A tryptophan sits at the end of a helix in a GntR family transcriptional regulator from Thermotogota, following a run of tyrosines and branched hydrophobic side chains. That stretch and the charged residues around it form the site for a 65-residue minibinder. All structures and binding changes described here are computed, not measured.

The target sequence: MMSSSILTKRNKERKMKIDRNHCVIVQYYSEVIALWFRIDFHSSKPIYEQIKEKIKLLILSGKLKEGDFVPSIRSLAEDLGVNLNTVARAYRELVQEGVLEVKRGEGYIVSRVNRGKFQAQLEEKLKKMLEDCKKAKIPLERVLKLAEEVYRGDE

The starting binder: QFELMYQILKFFEDESGETKELAKEMSNKLKKIEKEGLSEEEKKEIMEEFPEVMKKLIKIKRKNQ

Computed backbone of the complex, before any changes:
């Protein structure tokens, strides 16, 4: 029968192997999520705001669901090629907005969000833009054609 | 135990073609093994196979971008 110290050493070695396997899977997770991000470094829109919008779109599309982990700040910054502080700001603001929450000791998860609220916010932005188009006398037929082009040209 | 692997795979299951099929096949394999219980040999097989599936999925996705 093995001594207590021998059993403890074997348990520690098994835990270290499990931790290494988990790190590999986590690295793939960050890399995969980064495939759905397209950061425009030449845009007038700040990069942290682009990150926030992409995460919200992943939630709306169903690729991220309540309780899902998002990548660590470090892993996502590395995979996107952006500054750590930029991702940290995006995550902090998403927590403040109730989109993400901190799961202490484990990272960031998608919060229980009101998907209808996100959709309503997008619809209100669209309405305001359409009011501007109306003031500029852009014909309704042109607006409908543009909407058709966007929906048919996506993906 | 397979939660993170499922989260990764679901990104590809709404796609089409080869990436959808590879992701669904891997997900189904994980579900079958999880239902039966996870042996040490099954753990080794998954830990060897999952990275290879990930490399294929990522390569195909990048090629199509």
């Amino acid at each position: 029968m093995m001594s207590s110290s021998i059993l403890t050493k074997r348990n520690k070695e098994r835990k270290m192997k499990i931790d290494r396997n988990h790190c590999v899977i986590v690295q793939y997770y960050s890399e995969v999520i980064a495939l759905w991000f397209r950061i425009d470094f030449h845009s007038s829109k700040p990069i942290y705001e682009q990150i926030k919008e992409k995460i919200k779109l992943l939630i709306l599309s169903g690729k991220l669901k309540e309780g899902d982990f998002v990548p660590s700040i470090r892993s996502l910054a590395e995979d996107l090629g952006v500054n750590l502080n930029t991702v940290a700001r995006a995550y902090r603001e998403l927590v403040q907005e109730g989109v993400l929450e901190v799961k202490r000791g484990e990272g960031y998860i998608v919060s229980r969000v009101n998907r209808g609220k996100f959709q309503a916010q997008l619809e209100e932005k669209l309405k305001k833009m359409l009011e501007d188009c109306k003031k500029a006398k852009i014909p309704l037929e042109r607006v409908l054609k543009l909407a058709e082009e966007v929906y048919r040209g996506d993906e | 135990q397979f939660e993170l692997m499922y989260q990764i795979l679901k990104f590809f299951e709404d796609e089409s073609g080869e990436t959808k099929e590879l992701a669904k096949e891997m997900s189904n394999k994980l579900k079958k093994i999880e239902k039966e219980g996870l042996s040490e040999e099954e753990k080794k097989e998954i830990m060897e196979e999952f990275p290879e599936v990930m490399k294929k999925l990522i390569k195909i996705k990048r090629k199509n971008q």

The binder meets the site with its first and third helices. On the first, L4, I8, F11 and F12 follow the target's hydrophobic strip from I25 to that tryptophan, W36, while binder K10 pairs with target D68. The third runs alongside, from target R14 past Y28 to L35 and W36. Each mutant is made from the running best, initially this design, and compared with it.

The mutant carrying I8M, F50M, R62Y and Q65K is predicted to lose a great deal of affinity. In the starting design, I8 nestles among target I25, Y28, Y29 and V32, and F50 touches target I25. Near the binder's end, R62 forms a salt bridge with target E31, and Q65 hydrogen bonds to the backbone of target L35. Tyrosine cannot replace that charge pair, but the mutant has no reliable placement, so the cause stays open.

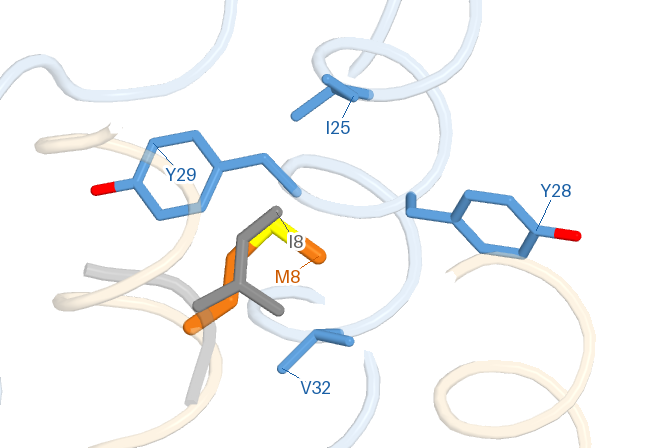
I8M laid onto the starting pose, with the old side chain in gray, the new one in orange, and target I25, Y28, Y29 and V32 in blue. The close-ups each come from a single predicted structure, whose polar contacts are dashed; some don't hold up in repeat predictions, and the text doesn't count them.

With Q7M, I8P, K10H and D14E, modeled binding worsens. M7 lies against target Y29 and D68, and E14 only grazes target K63, as D14 did. H10 reaches target G62, K63 and K65 but gives up the salt bridge to D68. P8 loses target I25 and Y28, and binder L4 slips off target V26 and Y29. Proline lacks the backbone hydrogen a helix relies on, so it may unsettle this segment.

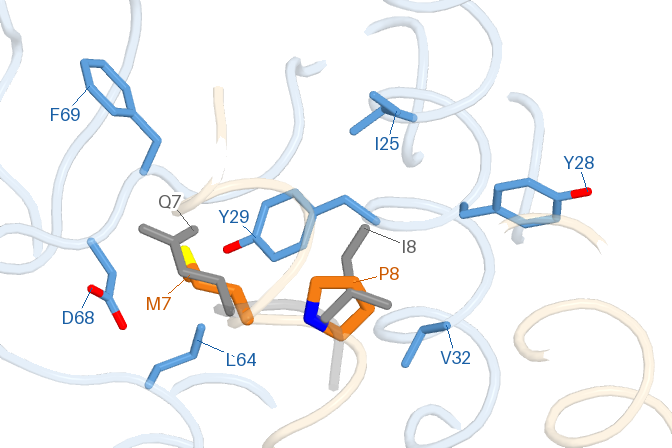
I8P and Q7M beside target I25, Y28, Y29, V32 and D68.

F12V and D14T likely make a far poorer binder than the running best. F12 had rested on target V32 and W36, whereas the loop residue D14 hardly met the target. No dependable pose emerges, but a reasonable guess is that valine, shorter and less suited to a helix, cannot fill in for the ring.

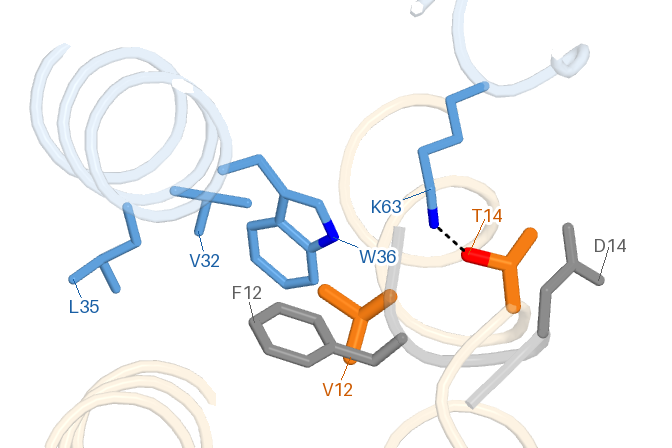
F12V and D14T with target V32, L35, W36 and K63.

Modeled next are Q7M, I8V, M47Y and I58Y, which appear to impair binding severely. The original residues span both contact helices: Q7 by target D68, I8 on the hydrophobic strip, M47 on target N21 and I25, and I58 among target Y28, E31, V32 and L35. Tyrosine may be a poor shape for that last niche, though the complex is too uncertain to show new contacts.

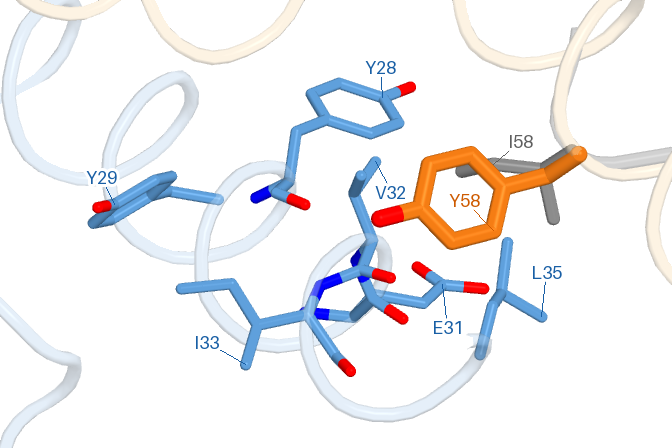
I58Y superimposed on the starting pose, near target Y28, E31, V32 and L35.

The Q7I, F11D, F12W and K61L mutant is expected to lose much of its affinity. F11 normally sits in a pocket lined by target V32, I33, W36, L58, K63 and L64, while binder F12 and K61 also touch target W36. Burying a charged aspartate in such oily surroundings is probably costly. With several substitutions and no trustworthy pose, that remains an inference.

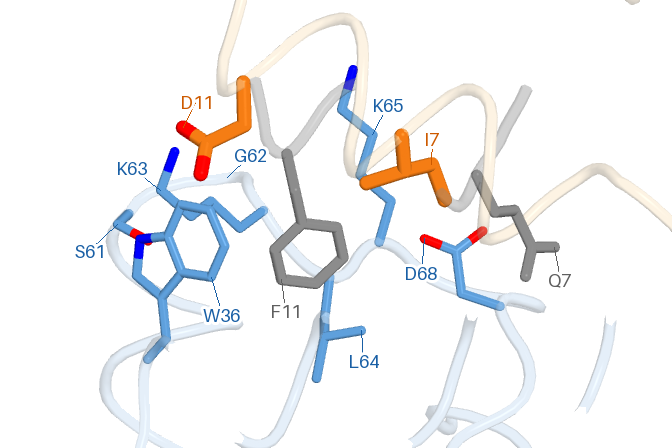
F11D and Q7I overlaid on the starting pose, with target W36, K63, L64 and D68.

For L4S and I58T, computed binding worsens sharply. L4 had covered target I25, V26 and Y29, but S4 reaches only I25. On the third helix, T58 keeps target L35 and lets go of Y28, E31 and V32. Binder I8 and M47 lose some contact too. Small polar side chains seem to leave both ends of the hydrophobic strip poorly covered.

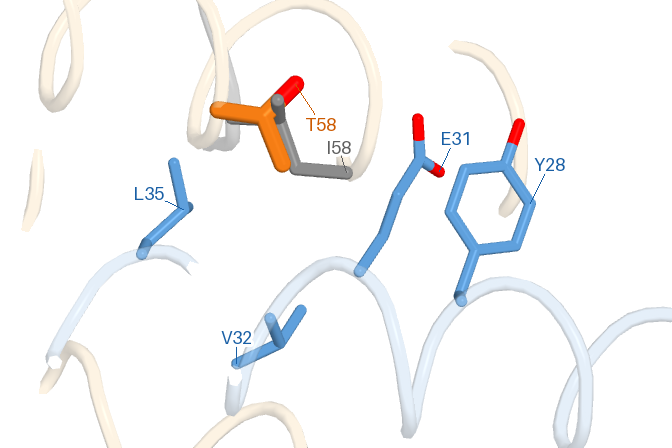
I58T facing target Y28, E31, V32 and L35.

K10R and P51A likely give a better binder than the running best. R10 retains the salt bridge to target D68, adds a hydrogen bond to the backbone of target K63, and lies along target K65 despite their shared positive charge. Arginine's broad tip can serve several partners at once, which may suit this loop. Binder Q7 also gains a bond to the backbone of target F69, while A51 and F50 ease away from target Y28 and I25, respectively. Neither substitution is tested alone, and both carry forward in the new running best.

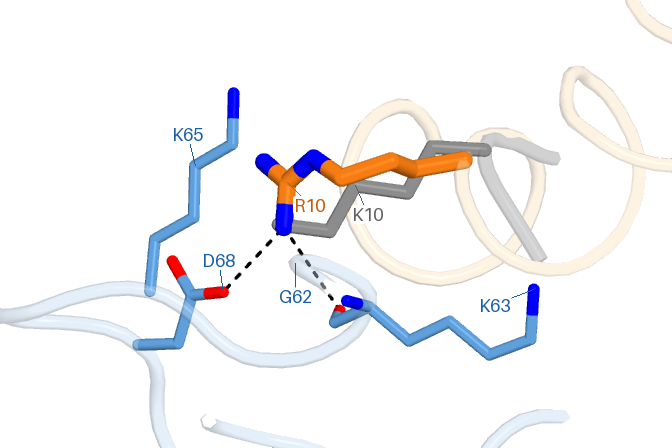
K10R alongside target G62, K63, K65 and D68.

When I8L and I58Y are modeled, they appear to weaken binding greatly. L8 holds target Y29 and V32 but loses I25 and Y28. Y58 holds target E31 and L35 but loses Y28 and V32, and nearby binder R62 loses its salt bridge to target E31. New contacts from binder F50 and K55 do not make up the difference. Neither replacement is smaller than isoleucine, which suggests a problem of shape.

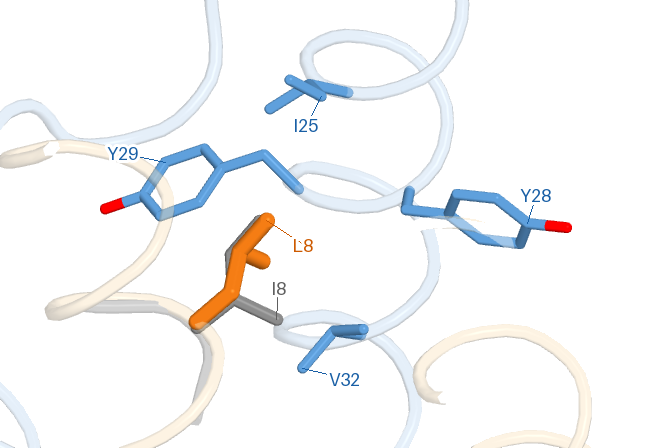
I8L among target I25, Y28, Y29 and V32.

The mutant with L4M, I8V, R10Q and K55F is predicted to suffer a large drop in affinity. M4 loses target Y29, and V8 loses target I25 and Y28. Neutral Q10 hydrogen bonds to target K65 but forfeits arginine's links to D68 and the K63 backbone, and F55 finds no lasting partner. Thinner packing and a looser hold on the loop may both contribute, even though binder E40 gains a salt bridge to target K17.

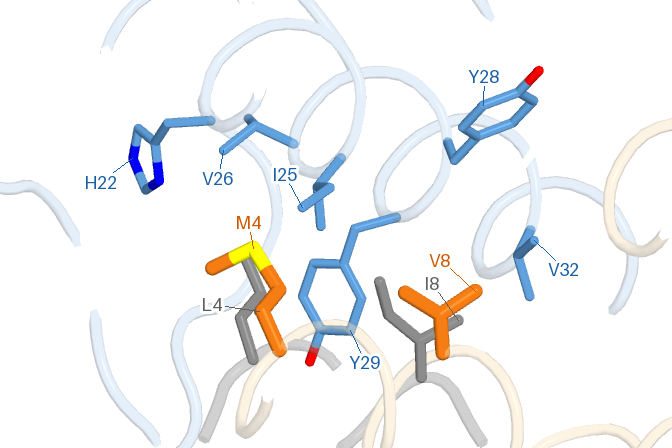
L4M and I8V against target I25, V26, Y28, Y29 and V32.

With F11W and F12Y, predicted binding becomes much worse. Binder W11 keeps the pocket contacts of phenylalanine and adds target Y29, while Y12 stays on target V32 but leaves W36. The contacts alone hardly explain so large a loss. Perhaps the bigger ring strains the pocket, or the added hydroxyl is unwelcome beside the target's tryptophan.

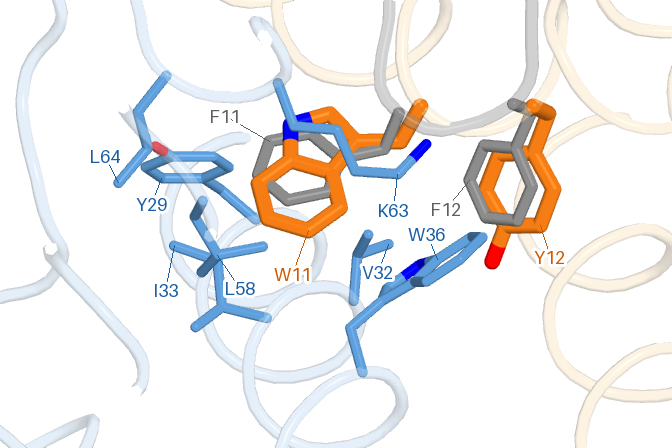
F11W and F12Y with target Y29, V32, I33, W36 and L58.

I8F and N64K likely produce a much poorer binder. Binder position 64 makes no lasting contact before or after, which directs suspicion toward position 8. F8 touches target I25, Y28 and Y29 but loses V32, while binder L4 comes off target V26 and Y29 and binder M5 comes off target I25. The ring may be propping the first helix away from the surface.

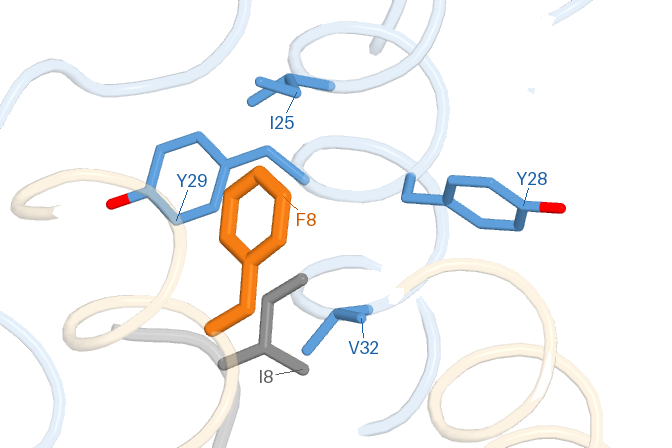
I8F next to target I25, Y28, Y29 and V32.

Modeled together, I8T, T19M, K44Q and M47F appear to enhance binding. On the third helix, K44 had only brushed target K17, whereas Q44 settles against it and hydrogen bonds to target N21. Removing a positive charge beside a lysine plausibly helps. F47 keeps target N21 and I25 and extends to V24. T8 retains just target Y29 and V32, and M19, on the second helix, has no stable target contact.

Elsewhere, binder D14 gains a salt bridge to target K63 and Q7 a hydrogen bond to target D68, although binder E3 now sits near that same negative charge. Since T8 has the reduced footprint seen with proline, leucine and valine, it may be tolerated more than helpful. All four substitutions pass into the new running best.

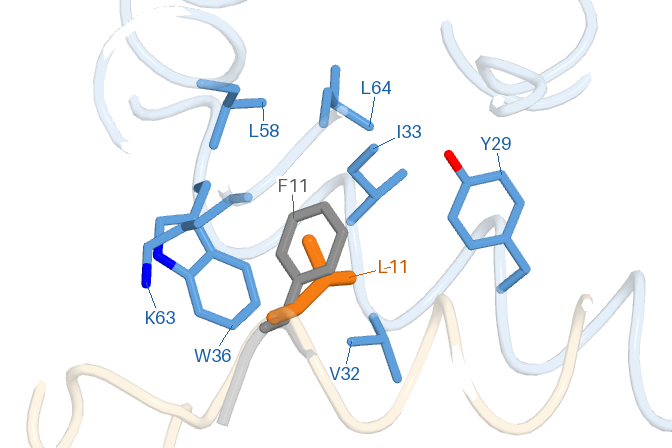
F11L with target V32, I33, W36, L58, K63 and L64.



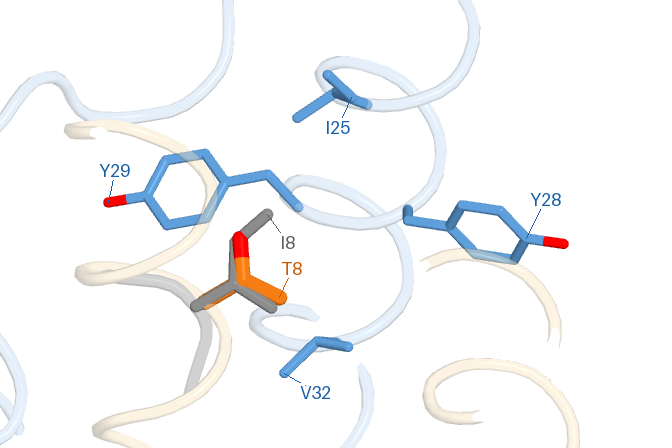
I8T beside target I25, Y28, Y29 and V32.

The Q7K, R10K, E21K and I33V mutant is expected to keep about the affinity of the running best. K10 no longer holds the target loop, but K7 trades glutamine's hydrogen bonds to target Y29 and D68 for a salt bridge to D68, which may compensate. Binder positions 21 and 33 lie on the second helix and do not engage the target. The running best stays as it is.

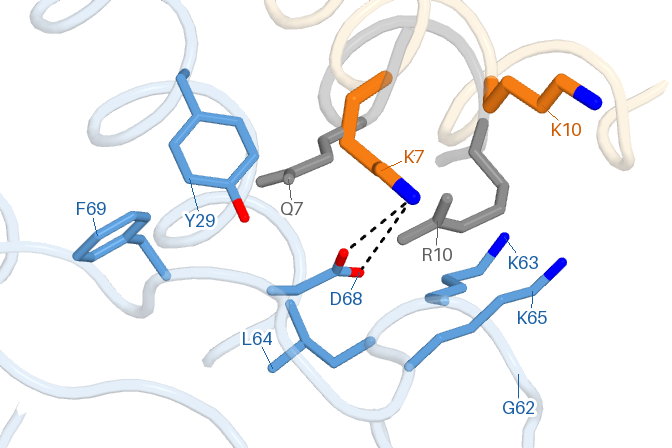
Q7K and R10K near target Y29, K63, K65 and D68.

For Q7I, R10K, K55D and Q65N, modeled binding worsens. I7 touches target Y29 and D68 without hydrogen bonding, and K10 merely skims target K65, so neither offers D68 a polar partner. That may outweigh the new hydrogen bond from D55 to target Y28. Binder N65 preserves the bond to the backbone of target L35.

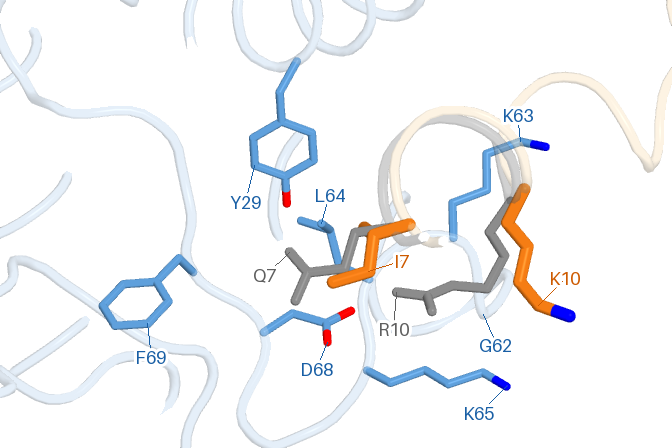
Q7I and R10K with target Y29, K63, K65 and D68.

Q1M and Q7M likely leave the binder on par with the running best. M1 picks up target I25 where glutamine had no regular contact. M7 still lies against target Y29 and D68 but loses the hydrogen bonds, suggesting that these are dispensable while binder R10 is present, or that M1 offsets them. Neither substitution is kept.

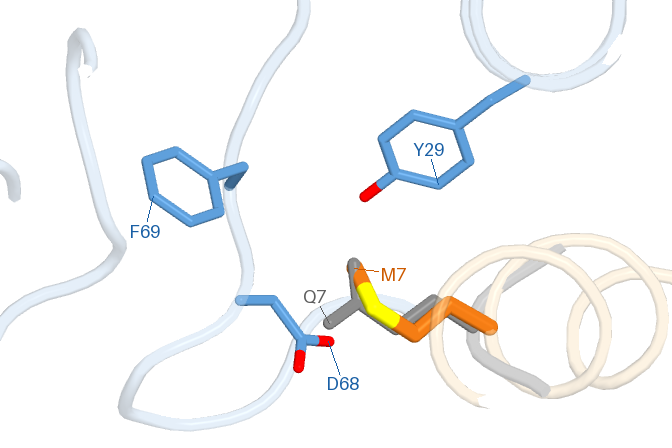
Q7M beside target Y29, D68 and F69.

The next mutant modeled has L4T, F11L, E15L and Q44H, and it appears to bind less well. T4 loses target V26, L11 falls short of target L58 and L64, and H44 stays on target K17 without the hydrogen bond to N21. L15 gains packing on target W36, and binder Q1 reaches target I18 and H22. These peripheral gains seem insufficient to repay the losses.

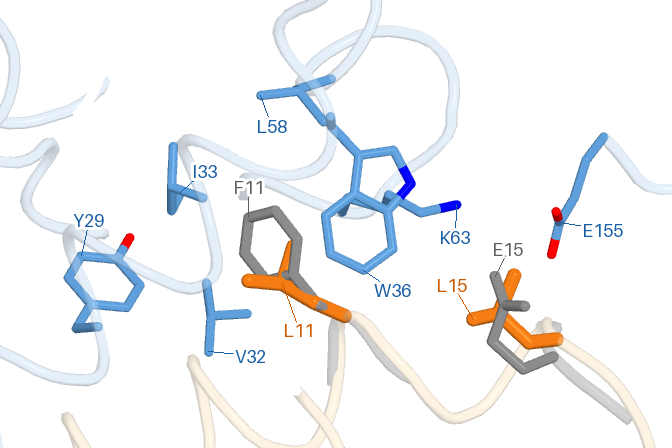
F11L and E15L with target V32, I33, W36, L58 and K63.

The E15R, Q44K, A51G and I58T mutant is predicted to lose affinity. R15 brings positive charge near target K63, and K44 does the same near target K17. T58 again keeps only target L35, and binder R62 loses its salt bridge to target E31. G51, like alanine, scarcely meets target Y28 and may loosen the helix. Repulsion and reduced packing are both plausible causes.

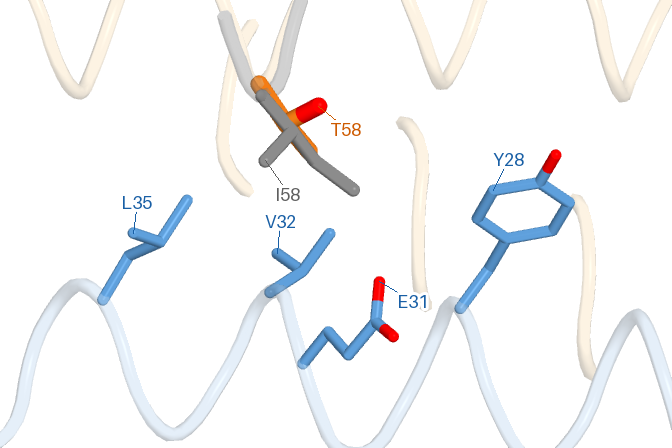
I58T near target Y28, E31, V32 and L35.

With T8Q, F12V, Q44Y and M54R, computed binding falls steeply. These substitutions replace the side chains that met target Y29 and V32, V32 and W36, K17 and N21, and Y28, respectively. As in the earlier mutant containing F12V, no convincing pose is found. That hints at a need for the ring at binder position 12 without isolating it.

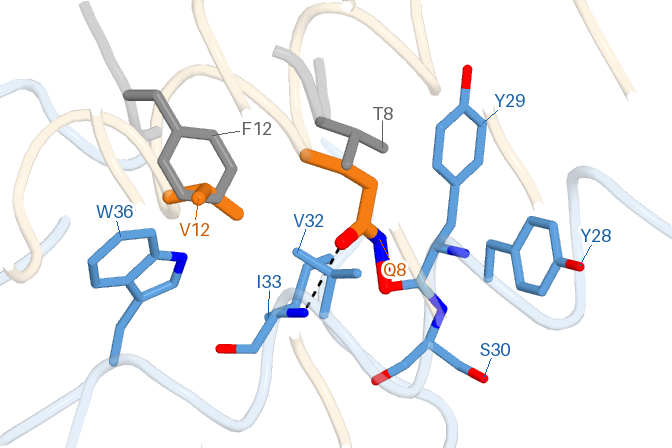
T8Q and F12V with target Y28, Y29, V32 and W36.

The best design overall carries I8T, K10R, T19M, K44Q, M47F and P51A, and it is predicted to bind better than the start, with a confidently modeled interface. It retains F11 and F50. The F11L and F50Y mutant, made from the K10R and P51A design just after I8F and N64K, is predicted to bind far worse than that parent: L11 loses target V32, L58 and L64, which Y50's firmer contact with target I25 apparently cannot offset.

The final sequence: QFELMYQTLRFFEDESGEMKELAKEMSNKLKKIEKEGLSEEEKQEIFEEFAEVMKKLIKIKRKNQ

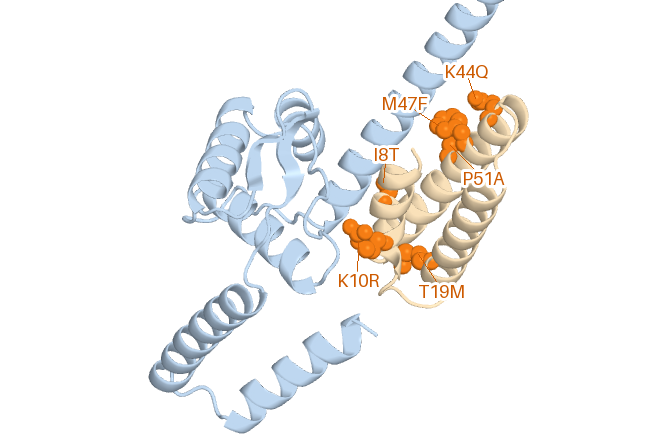
The final complex, with the target in pale blue, the binder in pale orange, and side chains that differ from the start as orange spheres.

The predictions favor a binder that covers the target's hydrophobic strip with closely fitting side chains. That means phenylalanine at binder position 11 for the pocket reaching target L58 and L64, another at 12 against target V32 and W36, leucine at 4 and isoleucine at 58. Every mutant altering these positions fares worse, though always alongside other substitutions. Position 8 accommodates isoleucine or, in the company tested, threonine.

Around that core, the predictions favor arginine at binder position 10 for target D68 and the K63 backbone, with glutamine at 44 and phenylalanine at 47 facing the target from K17 to I25. Binder position 7 allows some variety. They argue against putting charge or proline into the hydrophobic face, shrinking or enlarging its main anchors, leaving target D68 without a polar partner, and placing positive charges at binder positions 15 and 44, beside the target's lysines.